# Tuning a nanobody against a Rieske domain protein

The target is a Rieske 2Fe-2S domain-containing protein from Spongiibacteraceae. The site is a patch of strands and loops that mixes hydrophobic, polar and charged side chains, and the binder is a nanobody (VHH).

Target sequence: MQLVIESDGKRELIETPELKPETSVQIDAFKKDLLVVKDASGEVYAIENYCPHAIQKLADGEVIGSMIKCKKHGAVFSLVDGRCIGNERIGNLNKYSVSEVDGAIIIKL

Starting nanobody: QVQLVESGGGLVQAGGSLRLSCAASGFISSIEEEAWYRQAPGKEREWVAAILVDLGVTKYADSVKGRFTISRDNAKNTVYLQMNSLKPEDTAVYYCYVVSNYIYWGQGTQVTVSA

This is the structural model for those sequences.
Amino acid sequence: MQLVIESDGKRELIETPELKPETSVQIDAFKKDLLVVKDASGEVYAIENYCPHAIQKLADGEVIGSMIKCKKHGAVFSLVDGRCIGNERIGNLNKYSVSEVDGAIIIKL
Amino acid sequence: QVQLVESGGGLVQAGGSLRLSCAASGFISSIEEEAWYRQAPGKEREWVAAILVDLGVTKYADSVKGRFTISRDNAKNTVYLQMNSLKPEDTAVYYCYVVSNYIYWGQGTQVTVSA
């Protein structure tokens, strides 16, 4: 899987193994700890690799359907809109723009 | 606490149809996602179809697109999977999955499609 990370007009190219549905891969780019997630339907998302609720890496969590579940307290977030399900007091996932061009996945920070 | 119960599985010949049902044993408030997964012997569990409630969108795996339809009857609090033009490769245990403030899984129902 070819990733193009864009930040302030600069690009970083990263090659990773193709993600299986309901898996993720951690990426370091432009001083950001990113998590690239493929949901059950094959949609790709890019988020900051930290739970909004707790000091916990989301890479250690579980991807199910279109959701990601934080390991520490079990908070569930929608990958579609970033919202914590059932608790509006917990902040949203920090999501980045994702698009696909000619088989490459473009992530804009 | 709340249990999901699938029904409607069985043996059917290729080209036939089945309708799976998923009912909750109690009330589940604020449902965000409802989905069907399947698992064939010796294979990993595979996502089949979903309703994303907030978006009002249904999605399907490419392998079932045009043949399967996911739907919900709010009055019966039941999720359905209508399976048409069935193929032997659709043979699997089918699981219901619901997300609210918790993730719920059903026990599974067997679907067997003979050639």
């Amino acid at each position: 899987m070819q990733l193009v990370i864009e930040s302030d007009g600069k690009r970083e190219l990263i090659e990773t193994p193709e993600l299986k549905p309901e898996t993720s891969v951690q990426i370091d780019a432009f001083k950001k700890d990113l998590l690239v997630v493929k949901d059950a339907s094959g949609e790709v998302y890019a988020i900051e690799n930290y739970c909004p609720h707790a000091i916990q890496k989301l890479a250690d969590g579980e991807v199910i359907g279109s959701m990601i579940k934080c390991k520490k307290h079990g908070a569930v977030f929608s990958l579609v809109d970033g919202r914590c399900i059932g608790n509006e007091r917990i902040g949203n996932l920090n999501k980045y723009s994702v698009s696909e061009v000619d088989g490459a996945i473009i992530i804009k920070l | 606490q709340v249990q999901l119960v699938e029904s409607g599985g069985g043996l059917v010949q290729a080209g036939g149809s089945l309708r799976l049902s998923c009912a909750a044993s109690g009330f589940i408030s604020s449902i965000e996602e409802e989905a069907w997964y399947r698992q064939a012997p010796g294979k990993e569990r595979e996502w089949v179809a979903a309703i994303l409630v907030d978006l009002g969108v249904t999605k399907y795996a490419d392998s079932v697109k045009g043949r399967f339809t996911i739907s919900r009857d709010n009055a019966k609090n039941t999720v359905y999977l209508q399976m048409n033009s069935l193929k032997p490769e659709d043979t699997a245990v089918y699981y219901c999955y619901v997300v609210s403030n918790y993730i719920y899984w059903g026990q599974g129902t067997q679907v067997t499609v003979s050639a």

All structures and outcomes here are computed predictions that have not been checked by experiment. Residues are numbered sequentially along each chain, not by an antibody scheme. Each variant is compared with the reference, meaning the best design so far.

## CDR3 and CDR1 around target Met67 and Arg83

Think of Val99Phe as a large downgrade to predicted binding. In the reference, Val99 of CDR3 rests against target Met67. With phenylalanine there, the nanobody cannot be placed reliably on the target. The ring may be too bulky for the space, though there are no dependable contacts to confirm it.

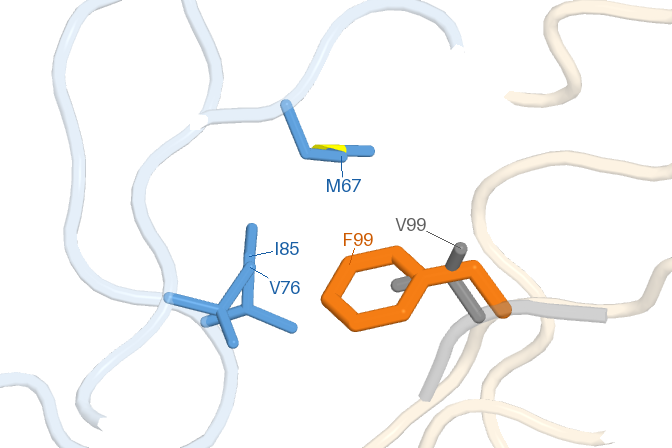
Val99Phe near target Met67, Val76 and Ile85, with the old side chain in gray, the new one in orange and target residues in blue. Dashes in these pictures mark polar contacts in a single prediction; the discussion ignores those that don't recur across predictions.

Glu32Leu is predicted to make a worse binder. Glu32, in CDR1, forms a salt bridge with target Arg83 and lies against target Ile85. Leucine could offer hydrophobic contact but cannot pair with a charge, and the variant has no trustworthy docked arrangement.

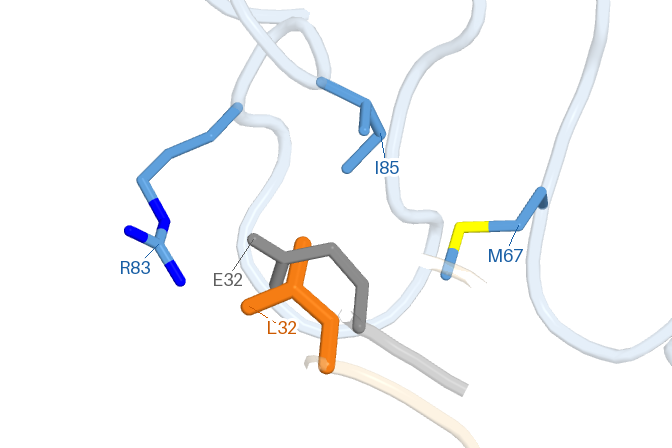
Glu32Leu beside target Met67, Arg83 and Ile85.

The expected effect of Glu33Tyr on affinity is essentially none. This CDR1 glutamate hydrogen bonds to the side chain and backbone of target Ser66, whereas tyrosine lies across target Gly65, Ser66 and Met67. Binder Val99 also gains contact with target Ile85, while binder Leu55 leaves target Val80. Packing seems to make up for the lost hydrogen bonds, and Glu33 stays.

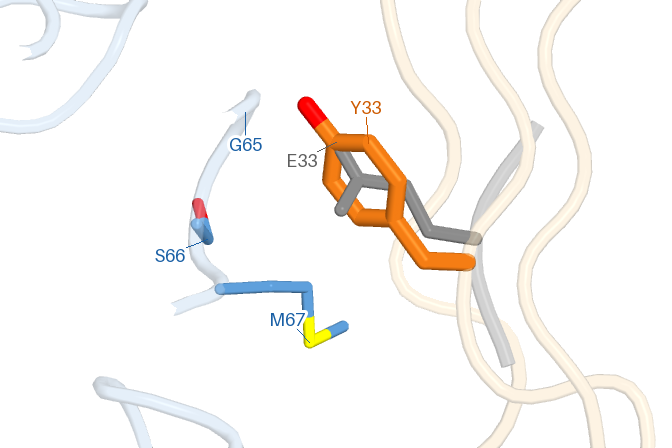
Glu33Tyr with target Gly65, Ser66 and Met67.

## CDR3 along target Ile64

If Ile103Leu is applied, predicted binding stays about flat. Ile103 of CDR3 only grazes target Ile64, while leucine settles against target Val76. A salt bridge also appears between framework Arg45 and target Glu22. These added contacts bring no clear benefit, so the mutation is not kept.

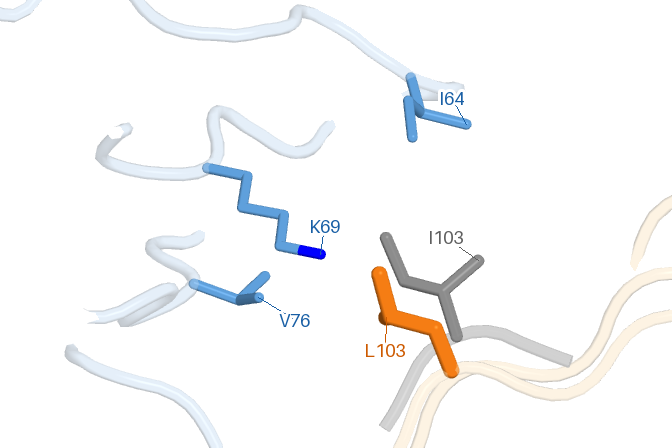
Ile103Leu among target Ile64, Lys69 and Val76.

Against the target, the Tyr97Val form is modelled to perform on a par with the reference. Binder Tyr97 leans on target Ile64, and the shorter valine makes no lasting contact. Binder Ile103 picks up Ile64, which may compensate, while binder Leu55 loses target Val80. The starting design remains the reference.

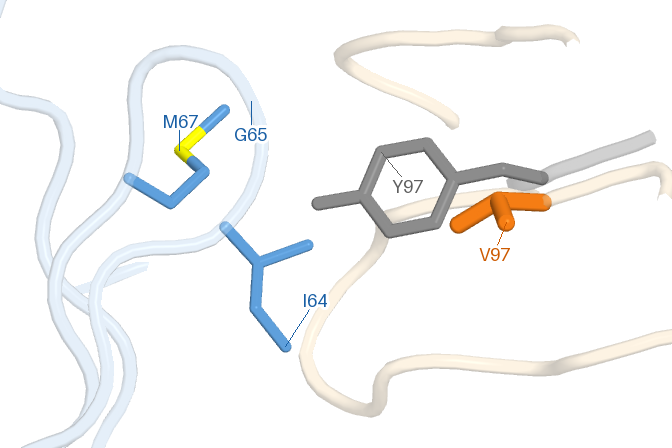
Tyr97Val next to target Ile64, Gly65 and Met67.

## CDR2 at target Asp81

Think of Asp54His as an upgrade to predicted binding. Asp54 of CDR2 forms a salt bridge with target Arg83, but it also sits close to the negative charge of target Asp81. Histidine gives up the bridge and hydrogen bonds to Asp81 instead. Replacing a repulsion with a polar contact apparently outweighs the loss. This variant becomes the reference.

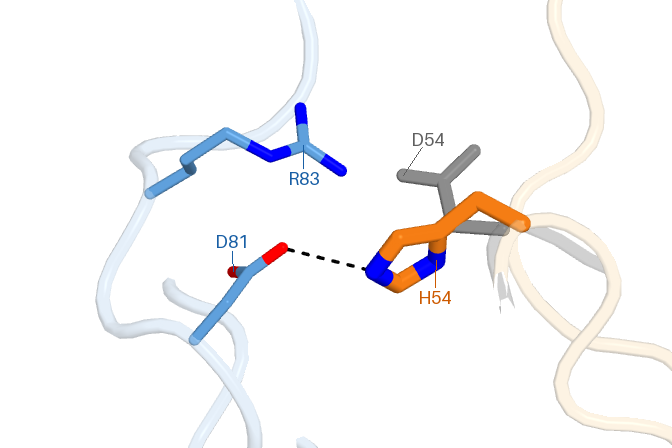
Asp54His with target Asp81 and Arg83.

## The surface from target Ile64 to Ile85

Tyr97His comes out as a worse binder in the prediction. In the current reference, binder Tyr97 both rests on target Ile64 and hydrogen bonds to its backbone. Histidine hardly reaches that residue, and binder Lys59 loses its hydrogen bond to target Ser41. Valine may have been tolerated earlier because that design had no such backbone bond to lose and binder Ile103 filled in.

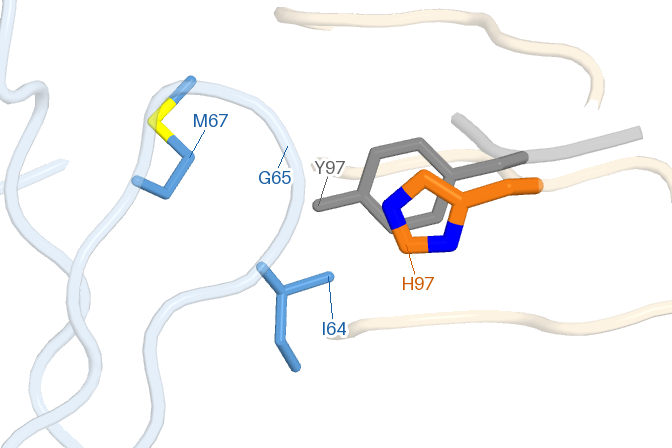
Tyr97His beside target Ile64, Gly65 and Met67.

The expected effect of Val99Ile on affinity is detrimental. Isoleucine keeps valine's contact with target Met67 and adds target Ile64. Binder Ile103 also meets Ile64, and framework Glu44 pairs with target Lys20, but binder Tyr97 loses its backbone hydrogen bond. Even one extra carbon may shift the fit enough to outweigh the new contacts.

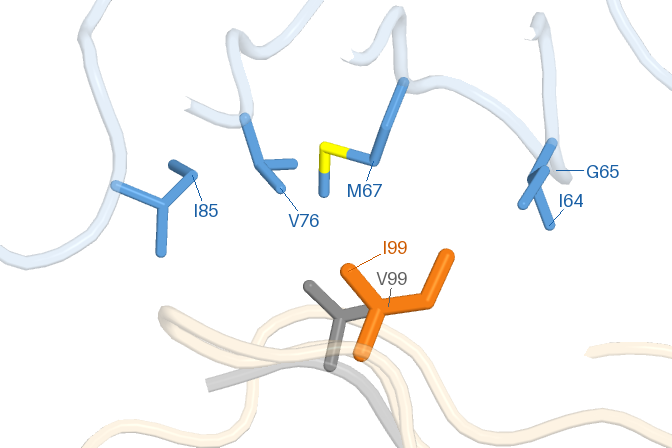
Val99Ile among target Ile64, Gly65, Met67, Val76 and Ile85.

If Glu32Lys is applied, predicted binding drops sharply. The glutamate that paired with target Arg83 and touched target Ile85 becomes a positive residue, and no reliable binding mode emerges. Repulsion from the arginine is a likely cause.

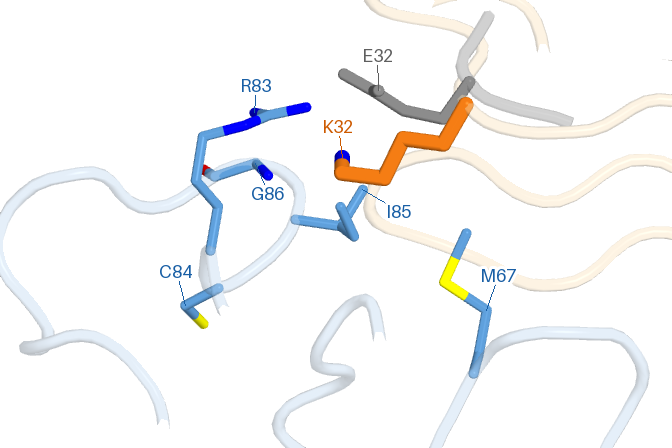
Glu32Lys laid onto the earlier design's pose, near target Met67, Arg83, Cys84, Ile85 and Gly86.

The Glu32Leu form, now with His54 present, is modelled to perform far worse than the reference. In place of the salt bridge and the contact with target Ile85, leucine only brushes target Ser78, Asp81 and Arg83. Binder Tyr97 also loses its bond to the target backbone. Simply removing the negative charge appears costly, even without reversing it.

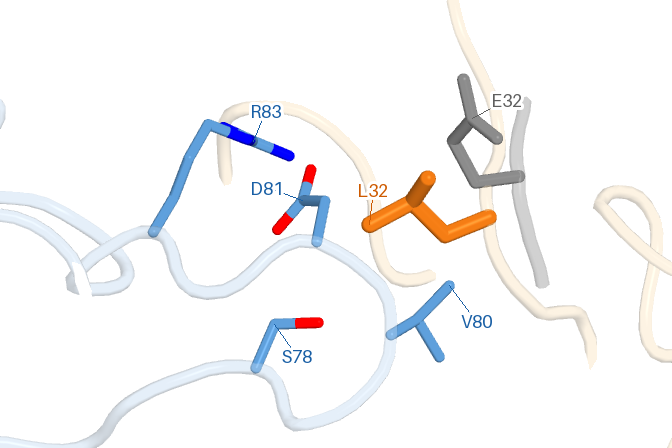
Glu32Leu with the old binder laid onto the new pose, near target Ser78, Val80, Asp81 and Arg83.

Think of Val99Tyr as a large downgrade to predicted binding. Valine sits against target Met67, whereas the tyrosine variant cannot be docked with any certainty. Together with phenylalanine and isoleucine, this suggests a tight size limit.

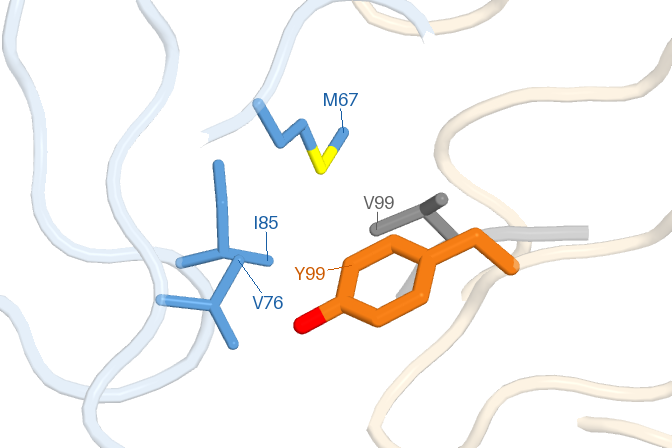
Val99Tyr near target Met67, Val76 and Ile85.

## CDR3 and CDR1 across target Lys69, Val76 and Ile85

Tyr102Asp is predicted to make a far better binder. Tyr102 of CDR3 has no consistent partner on the target, while aspartate forms a salt bridge with target Lys69. Binder Ile103 and framework Trp105 also come to rest on target Ile64, so the charge pair plausibly helps seat the neighboring hydrophobic residues. The reference now carries Asp54His/Tyr102Asp.

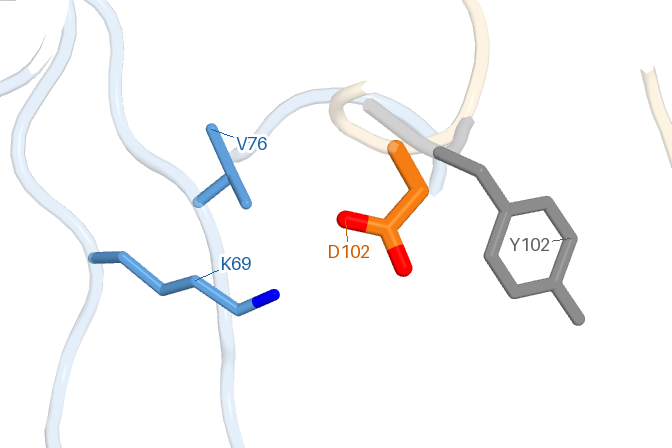
Tyr102Asp with target Lys69 and Val76.

The expected effect of Val99Phe on this reference's affinity is strongly detrimental. Valine now touches target Met67 and Ile85, and phenylalanine keeps both while reaching target Val76. However, binder Ile103 loses Val76, and binder Tyr97 loses its hydrogen bond to target Ile64. The ring seems to gain its contact by displacing its neighbors.

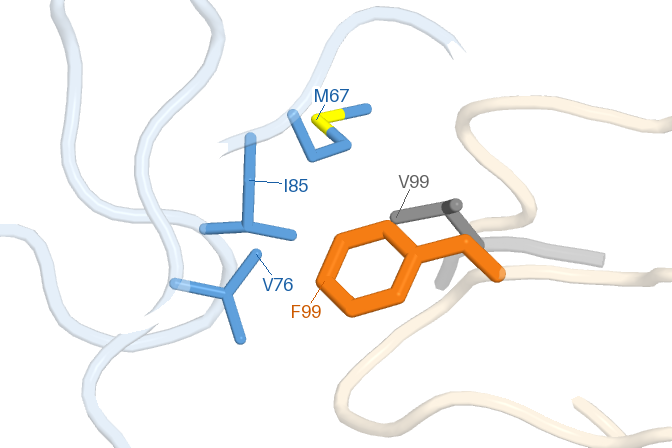
Val99Phe among target Met67, Val76 and Ile85.

If Glu32Leu is applied to this reference, predicted binding falls steeply. Leucine preserves the contact with target Ile85, and only the salt bridge to target Arg83 disappears. This is the cleanest sign that the charge is what matters at this position.

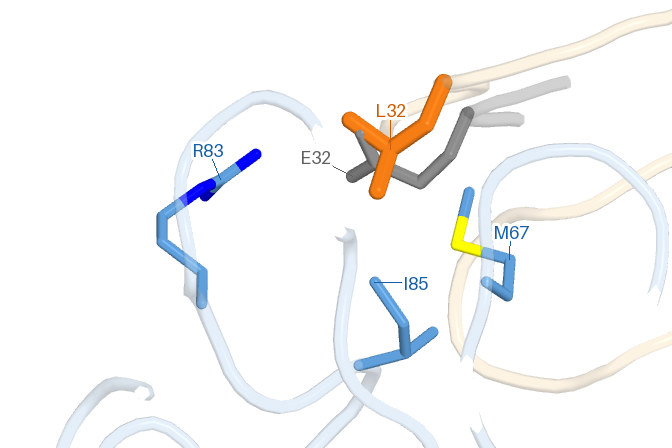
Glu32Leu next to target Met67, Arg83 and Ile85.

Against the target, the Ile103Val form is modelled to perform far worse than the reference. Binder Ile103 now spans target Ile64 and Val76, but valine merely skims Ile64. A residue that was marginal in the starting design appears to need its full length once CDR3 sits this way.

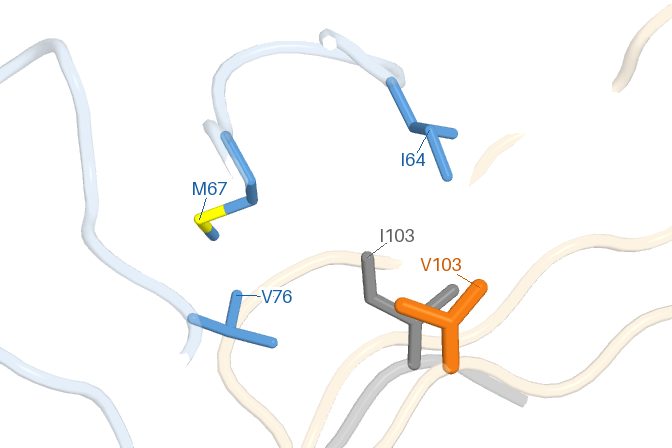
Ile103Val beside target Ile64, Met67 and Val76.

Think of Ile103Glu as a large downgrade to predicted binding. Glutamate forms a salt bridge with target Lys69 but gives up the packing against target Ile64 and Val76, and binder Tyr97 loses its backbone hydrogen bond. Since binder Asp102 already pairs with that lysine, another acid probably adds too little to repay the lost hydrophobic contact.

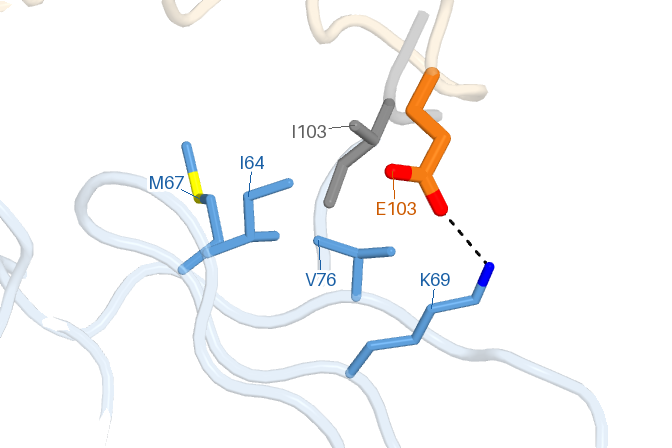
Ile103Glu among target Ile64, Met67, Lys69 and Val76.

## The interface as a whole

The best design overall is Asp54His/Tyr102Asp, which is predicted to bind far better than the starting nanobody.

Final sequence: QVQLVESGGGLVQAGGSLRLSCAASGFISSIEEEAWYRQAPGKEREWVAAILVHLGVTKYADSVKGRFTISRDNAKNTVYLQMNSLKPEDTAVYYCYVVSNDIYWGQGTQVTVSA

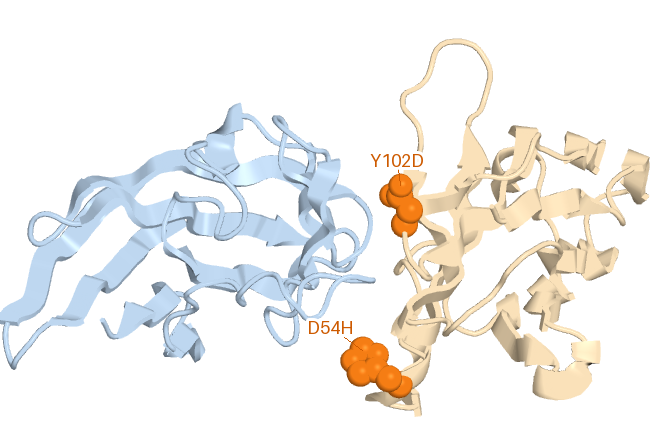
The final complex, with the target in pale blue, the binder in pale orange and the Asp54His/Tyr102Asp side chains as orange spheres.

The predictions favor acids that face the target's positive residues: binder Glu32 for target Arg83, and binder Asp102 for target Lys69. At binder position 54, near target Asp81, they prefer histidine to aspartate. Its hydrogen bond is not among the final design's steady contacts, so relief of repulsion may be the main benefit.

They also favor closely fitted hydrophobic side chains. These are a small valine at binder position 99 against target Met67 and Ile85, and an isoleucine-sized residue at 103 across target Ile64 and Val76. Binder Tyr97 and Trp105 cover Ile64 as well, and several weaker variants lose the tyrosine's backbone hydrogen bond.

Binder position 33 accepts either glutamate or tyrosine in the starting design. Binder Tyr37, Trp47, Leu55 and Lys59 complete the interface, but their preferences are untested.

The predictions argue against leucine or lysine at binder position 32, larger side chains at 99, histidine at 97, and a shorter or acidic residue at 103. A new contact is unlikely to help when it displaces the ones that already seat CDR3.